Substitutions in a nanobody against holo-[acyl-carrier-protein] synthase

The target is holo-[acyl-carrier-protein] synthase from Pseudomonadota: MIFGIGTDLVCVARIQSNLDRFGDRFARRILNQEEFKEYQSNKRKPYFLAKRFAAKEAAAKAMGTGFSDGIGMQQISVINNKRGQPRLRFEAKALAFIRAQDIVASHLSISDERDHAIAFVTLEKP

The starting nanobody, numbered sequentially along its chain like the target, is: QVQLQESGGGLVQAGGSLRLSCAASGSTLSDYLAGWYRQAPGKEREFVATIITDGYTFYADSVKGRFTISRDNAKNTVYLQMNSLKPEDTAVYYCAVTPLSVEPSVGANKYWGQGTQVTVSS

The predicted pose of the binder on its target:
């Protein structure tokens, strides 16, 4: 059963502008420590960050919470499985919410085109 | 490997109170997100409460204001204080733990206790 769905469309130029203005502090607000290490070695930082921002926003929309009640972007991370597919990892208050709502699966798809990144999240309950 | 043992269940009249305990061995509870679940006869197991490492708690809507989850890291034990009990709280109560970060998708709780029966008479 679908618990919720969420999508988010992100302008890469806006991400680039924030990176130009605030540097890595902007990225640290979005990324957890493991993701930030990956970001630092990435050769296309604005695209990397745009995709991660879109994925986390889409996840929060699918949850129906946004980033409220102590749920923050760093608690919802994107990891890749061995086949390179992006997956969501939940921790802290975001994970507590997932368990409280009996959400048993998450699905993430990310796409980007020259100027934008888009993410799509579905969350399933039994 | 973590082993969980619940205790404190029993028969109680509606409006009464019980305190459940979940003692962990084989690993430290602070390495896990701990929670309580329950299963009534003929129903699916449902979430009751969870506590994270920093002490933040989440509750099912049906138990908010009546149940309190807590943790004693020195005793490696999680508690569920159940007040104002109702007949619909009758169930087997399970303690469960999951890793603090769940890869690569939302997973089930990794370790479960054997359960303790709570029966609330009207």
């Amino acid at each position: 059963m679908i618990f919720g769905i969420g999508t988010d469309l992100v302008c890469v130029a806006r991400i680039q502008s924030n990176l130009d203005r605030f540097g890595d502090r902007f990225a640290r607000r979005i990324l957890n420590q493991e993701e930030f290490k990956e970001y630092q070695s990435n050769k296309r930082k604005p695209y990397f960050l745009a995709k991660r921002f879109a994925a986390k926003e889409a996840a929060a929309k699918a949850m129906g919470t946004g980033f409220s009640d102590g749920i923050g972007m760093q608690q919802i991370s994107v990891i890749n499985n061995k086949r390179g597919q992006p997956r969501l990892r939940f921790e802290a208050k975001a994970l507590a919410f997932i368990r409280a709502q009996d959400i048993v699966a998450s699905h993430l798809s990310i796409s980007d085109e020259r100027d934008h990144a888009i993410a799509f999240v579905t969350l399933e309950k039994p | 490997q973590v082993q969980l043992q619940e205790s404190g269940g029993g028969l109680v009249q509606a409006g009464g109170s019980l305190r459940l305990s979940c003692a962990a061995s084989g690993s430290t509870l602070s390495d896990y997100l701990a929670g309580w679940y329950r299963q009534a006869p003929g129903k699916e197991r449902e979430f009751v409460a969870t506590i994270i490492t920093d002490g933040y708690t989440f509750y099912a809507d049906s138990v908010k204001g009546r149940f309190t989850i807590s943790r004693d890291n020195a005793k490696n034990t999680v508690y569920l204080q159940m007040n104002s009990l109702k007949p619909e709280d009758t169930a087997v109560y399970y303690c469960a733990v999951t890793p603090l970060s769940v890869e690569p998708s939302v997973g089930a709780n990794k370790y479960w206790g054997q359960g303790t029966q709570v029966t609330v008479s009207s």

Every structure and outcome here is computed, so each verdict rests on a prediction and none on a measurement.

Taken on its own, E103D in the binder's CDR3 appears to strongly disfavor predicted binding. E103 rests against target I79, whereas with D103 the model cannot place the nanobody with confidence. Aspartate keeps the charge but is one methylene shorter. With no reliable new contacts to inspect, the cause is unclear. The starting design remains the incumbent, the best design so far.

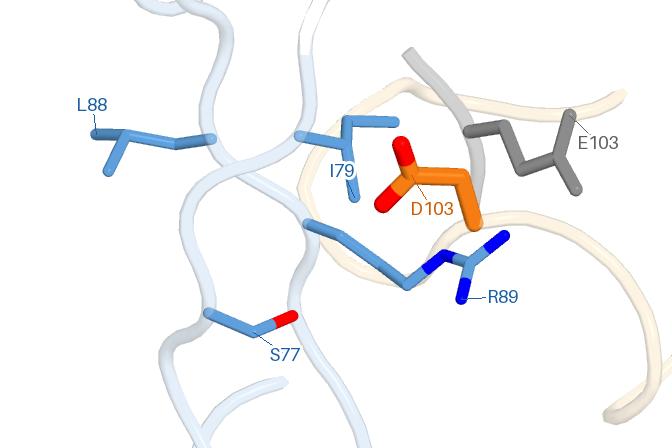
E103D laid onto the earlier design's pose near target I79, L88 and R89, with the old side chain gray, the new one orange and target residues blue. Throughout, dashed lines are the polar contacts of just the one model drawn; the description keeps to bonds found in a majority of the models.

For the P104L variant, also changed in CDR3, predicted binding improves. The proline only grazes target L88, but the leucine nestles among target F90, I98, V104 and A105, a nonpolar patch where strands meet a helix. Burying a larger hydrophobic side chain there is the likely benefit. Elsewhere, binder Y37 gains a hydrogen bond to the backbone of target R99, and the backbone of binder N109 gains one to the same arginine, although binder K110 also brings a like charge close to it. This design becomes the incumbent.

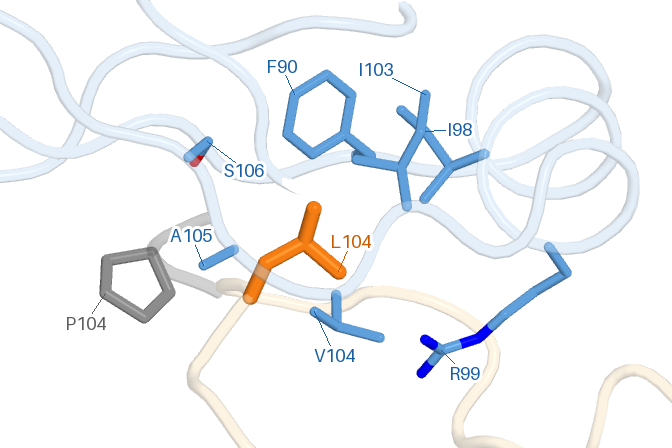
P104L beside target F90, I98, V104 and A105, with the old binder laid onto the new pose.

N109Y, further along CDR3, is expected to weaken binding. The backbone of N109 hydrogen-bonds to target R99, while Y109 hardly reaches that residue. A side-chain change can cost a backbone bond, perhaps here because the bulky ring shifts the loop. Binder S105 gains contact with target R87, but that apparently does not compensate, and N109 stays.

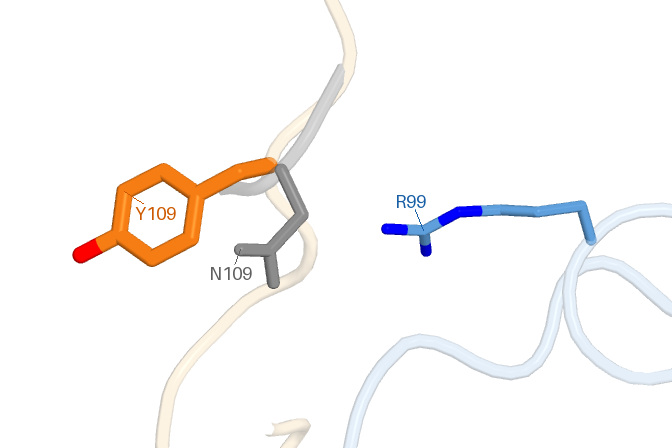
N109Y next to target R99.

The L104E variant's predicted affinity sinks far below the incumbent's. In place of the leucine's contacts with target F90, I98, V104 and A105, there is no dependable binding pose at all. A carboxylate is costly to strip of water, and these nonpolar side chains offer it no partner, which plausibly explains the collapse. L104 is retained.

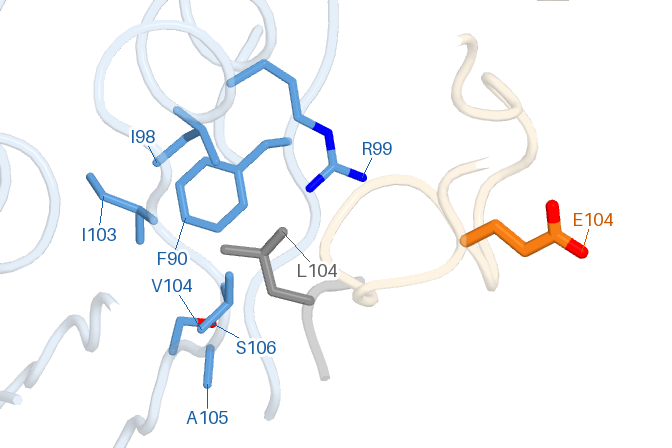
L104E laid onto the earlier design's pose, among target F90, I98, V104 and A105.

Seemingly, the modelled affinity of the I52P variant, changed in CDR2, is lower than the incumbent's. I52 touches target A92, whereas the proline meets target A96 instead, and binder E103 picks up contact with target R89. Proline has less reach and constrains the backbone, so it may seat CDR2 less well against the start of the target helix. The incumbent keeps I52.

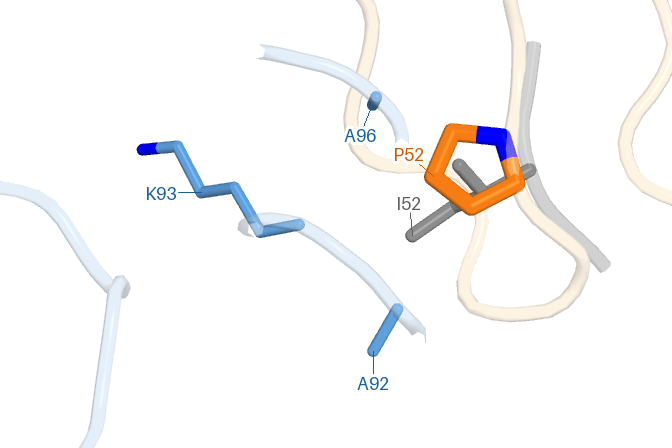
I52P near target A92, K93 and A96.

Taken on its own, L104I appears to disfavor binding in the prediction. Isoleucine touches the same target residues as leucine, F90, I98, V104 and A105, so the contacts do not explain the loss. The two are isomers, but isoleucine branches closer to the backbone and may fit the patch less comfortably. Hydrophobicity alone is apparently not enough, and leucine stays.

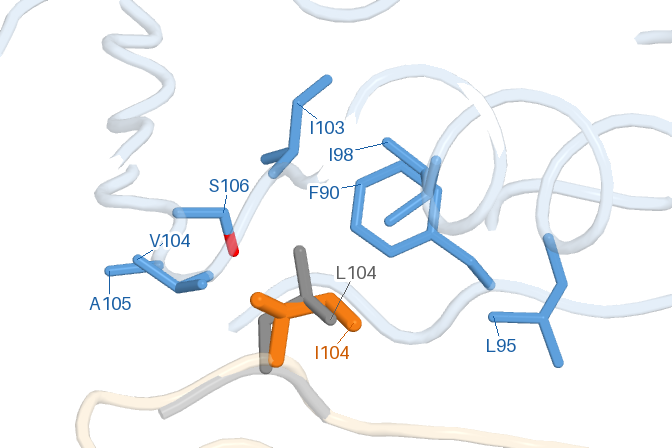
L104I among target F90, I98, V104 and A105.

For the S101E variant, another CDR3 change, predicted binding deteriorates. S101 lies against target R89 and hydrogen-bonds to it, while the glutamate version yields no trustworthy pose. An acid might look like a natural partner for that arginine, but target E91 is also nearby and could repel it. That reading is tentative without a reliable structure. The substitution is dropped.

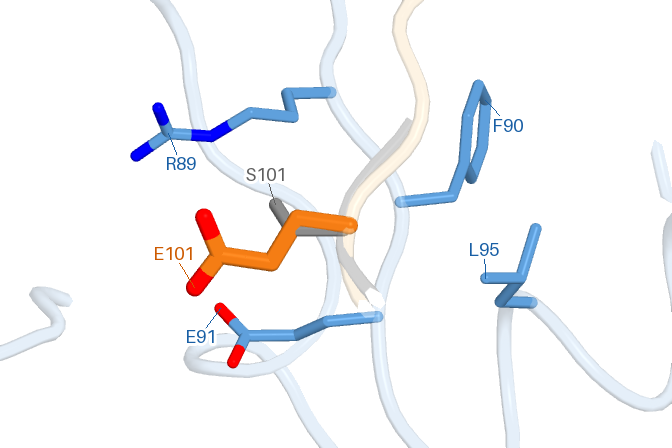
S101E near target R89, F90 and E91.

Y56F in CDR2 is expected to leave binding about as it is. Either ring lies against target K93, so the tyrosine hydroxyl seems to contribute little. An aromatic face can cover the hydrocarbon stem of a lysine with or without that group. With nothing gained, the incumbent keeps Y56.

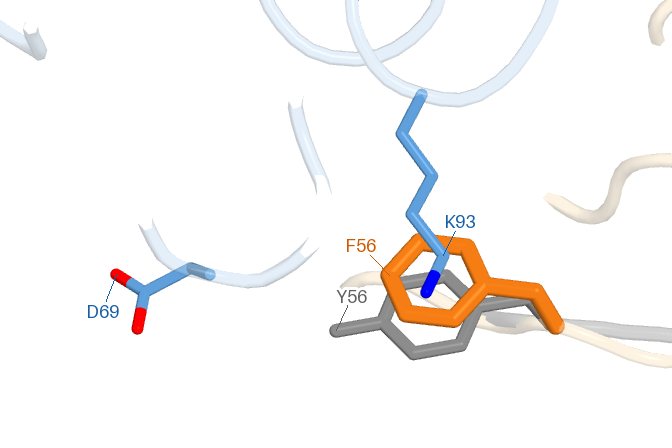
Y56F near target D69 and K93.

The E103D variant, now built on the design carrying L104, has a predicted affinity that rises above the incumbent's. E103 touches target I79 and R87, whereas D103 keeps only I79, and the backbone of binder N109 loses its hydrogen bond to target R99. These contacts do not account for an improvement. The same substitution fared far worse in the starting design, and the two backgrounds differ only by P104L. Perhaps the leucine anchors the loop well enough for a shorter neighbor to suit it. A substitution's effect can depend on the sequence around it, and this time D103 is carried forward.

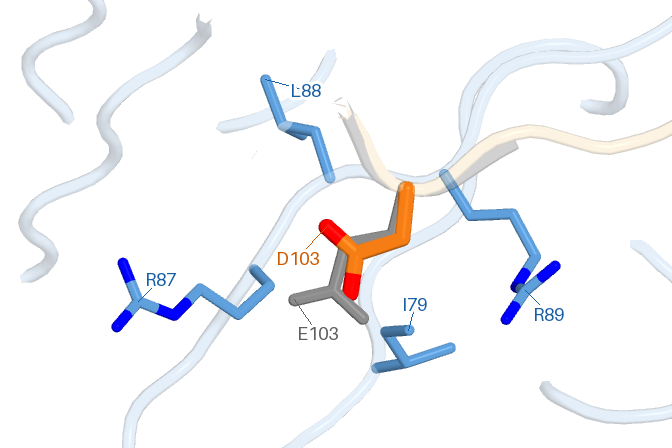
E103D near target I79, R87 and R89.

Seemingly, the computed affinity of the L33R variant, changed in CDR1, is far lower than the incumbent's. L33 sits against L95 and A96 on the target helix, and with arginine the model finds no convincing arrangement of the complex. A long, charged side chain is probably a poor match for this nonpolar surface, especially with the positive target R99 close by. L33 stays.

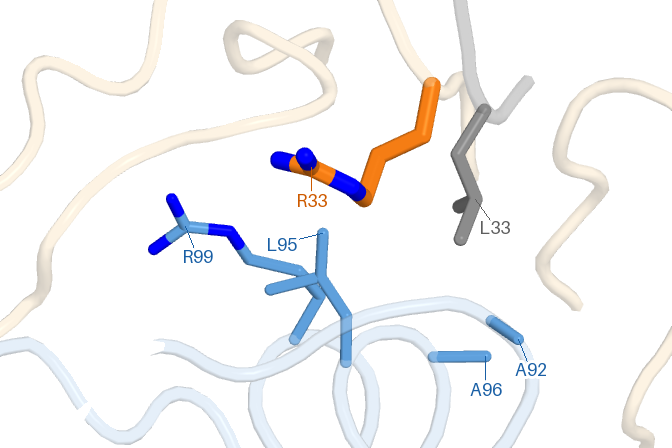
L33R near target L95, A96 and R99.

Taken on its own, A108T in CDR3 appears to be neutral for predicted binding. The alanine only brushes target R99, and the threonine makes no consistent contact with the target. The position seems peripheral enough that a slightly larger, polar side chain matters little. The incumbent is unchanged.

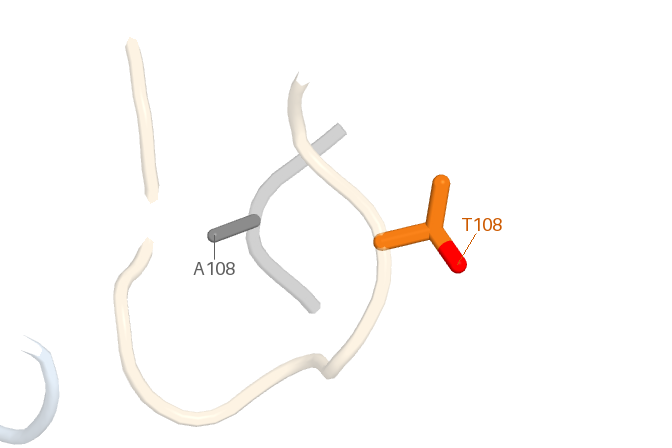
A108T, with the old binder laid onto the new pose and no target residue close enough to be drawn.

For the T98S variant, changed near the start of CDR3, predicted binding improves. T98 both hydrogen-bonds to target R99 and presses against it, while serine keeps just the hydrogen bond. Binder N109 regains its backbone bond to R99 and adds one through its side chain, although binder S101 loses its bond to target R89. Removing the threonine methyl while keeping the hydroxyl may give the arginine room to settle among its polar partners. S98 joins the incumbent.

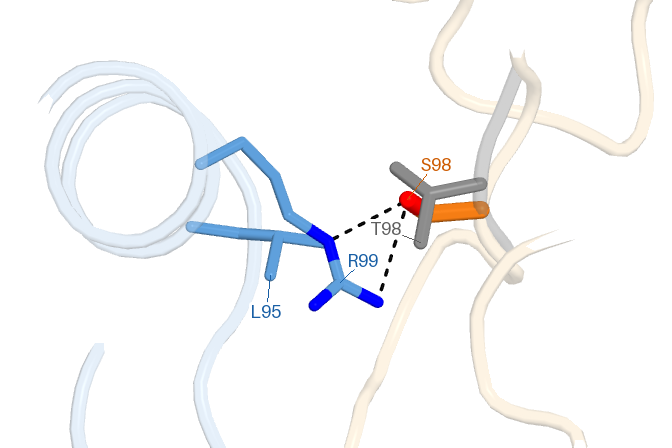
T98S near target L95 and R99.

Y56R is expected to weaken binding greatly. The tyrosine's contact with target K93 disappears, and the arginine makes only a glancing approach to target G70. Since phenylalanine is tolerated here, the likely problem is losing the aromatic ring, placing a positive charge beside a lysine, or both. Y56 is kept.

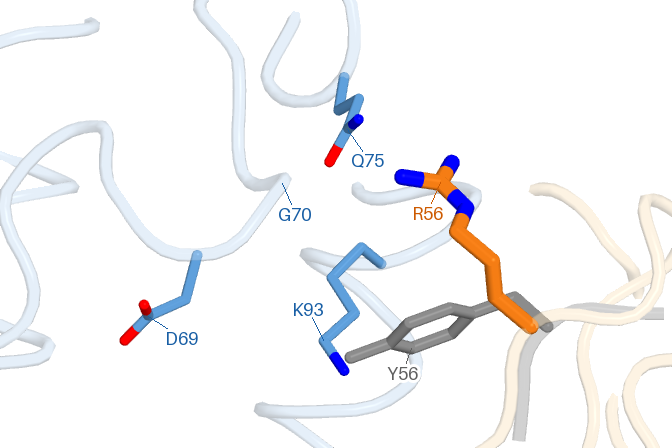
Y56R near target D69, G70 and K93.

The S101K variant's predicted affinity rises above the incumbent's. By now S101 merely touches target R89. The lysine keeps that contact, extends along target E91 and forms a salt bridge with target E34. It also brings a like charge close to R89, but the new interactions seem to outweigh that cost. Together with the loss seen for glutamate, this suggests that a long side chain here responds more to the surrounding acids than to the arginine. K101 is carried forward.

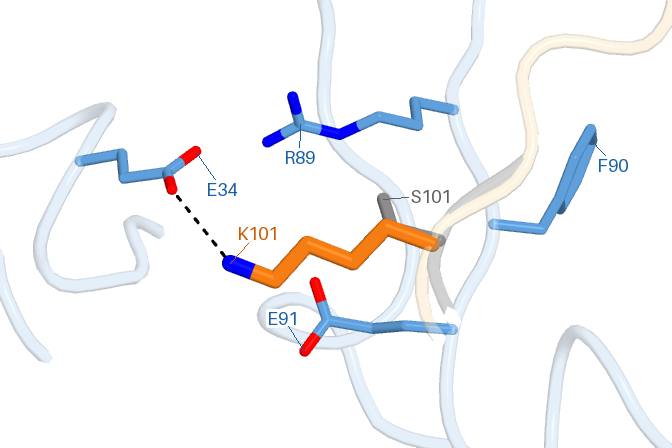
S101K among target E34, R89 and E91.

Seemingly, the S98V variant's modelled affinity is far lower than the incumbent's. Valine touches target R99 but has no hydroxyl to hydrogen-bond with it. The backbone bond from binder N109 to R99 also goes, as does the contact between binder L104 and target I103. Serine and threonine both bond to the arginine, so the hydroxyl looks important, and its loss may unsettle the rest of CDR3. S98 stays.

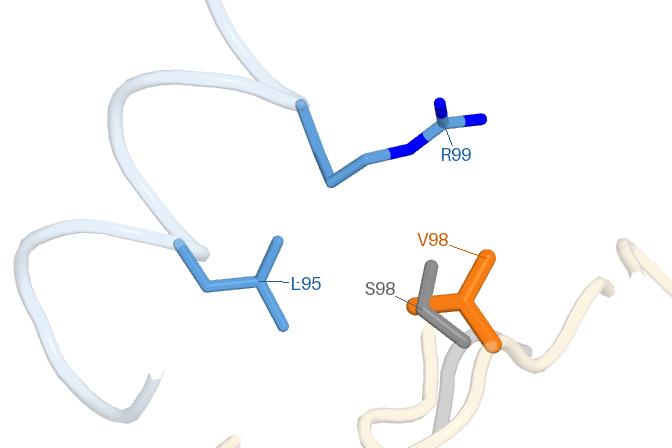
S98V near target L95 and R99.

The best design overall carries T98S, S101K, E103D and P104L, and has a confidently modelled interface and far better predicted binding than the start: QVQLQESGGGLVQAGGSLRLSCAASGSTLSDYLAGWYRQAPGKEREFVATIITDGYTFYADSVKGRFTISRDNAKNTVYLQMNSLKPEDTAVYYCAVSPLKVDLSVGANKYWGQGTQVTVSS

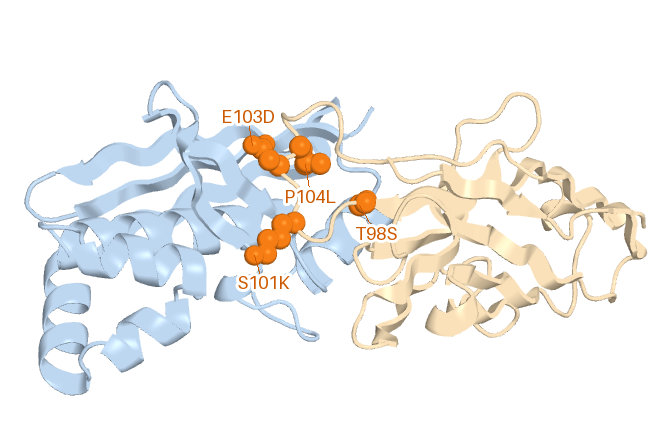
The whole final complex, with the target pale blue, the binder pale orange and the side chains that differ from the start as orange spheres.

The predictions favor a binder whose CDR3 lies along the target's strands, with a backbone hydrogen bond between binder V102 and target F90, and leucine at binder position 104 filling the patch of target F90, I98, I103, V104 and A105. Around this anchor they favor matched polar groups. Serine at binder position 98 and asparagine at 109 hydrogen-bond to target R99, and lysine at 101 reaches target E34. Aspartate at 103 forms a salt bridge with target R87 in the final model, but is favored only once L104 is present.

Along the target helix, the predictions favor leucine at binder position 33 against target L95 and A96, isoleucine at 52 against target A92, and an aromatic ring at 56 against target K93. Binder position 108 matters little in the one change tried. The substitutions they disfavor are arginine at binder positions 33 or 56, glutamate at 101 or 104, proline at 52, tyrosine at 109, valine at 98, and even the closely related isoleucine at 104.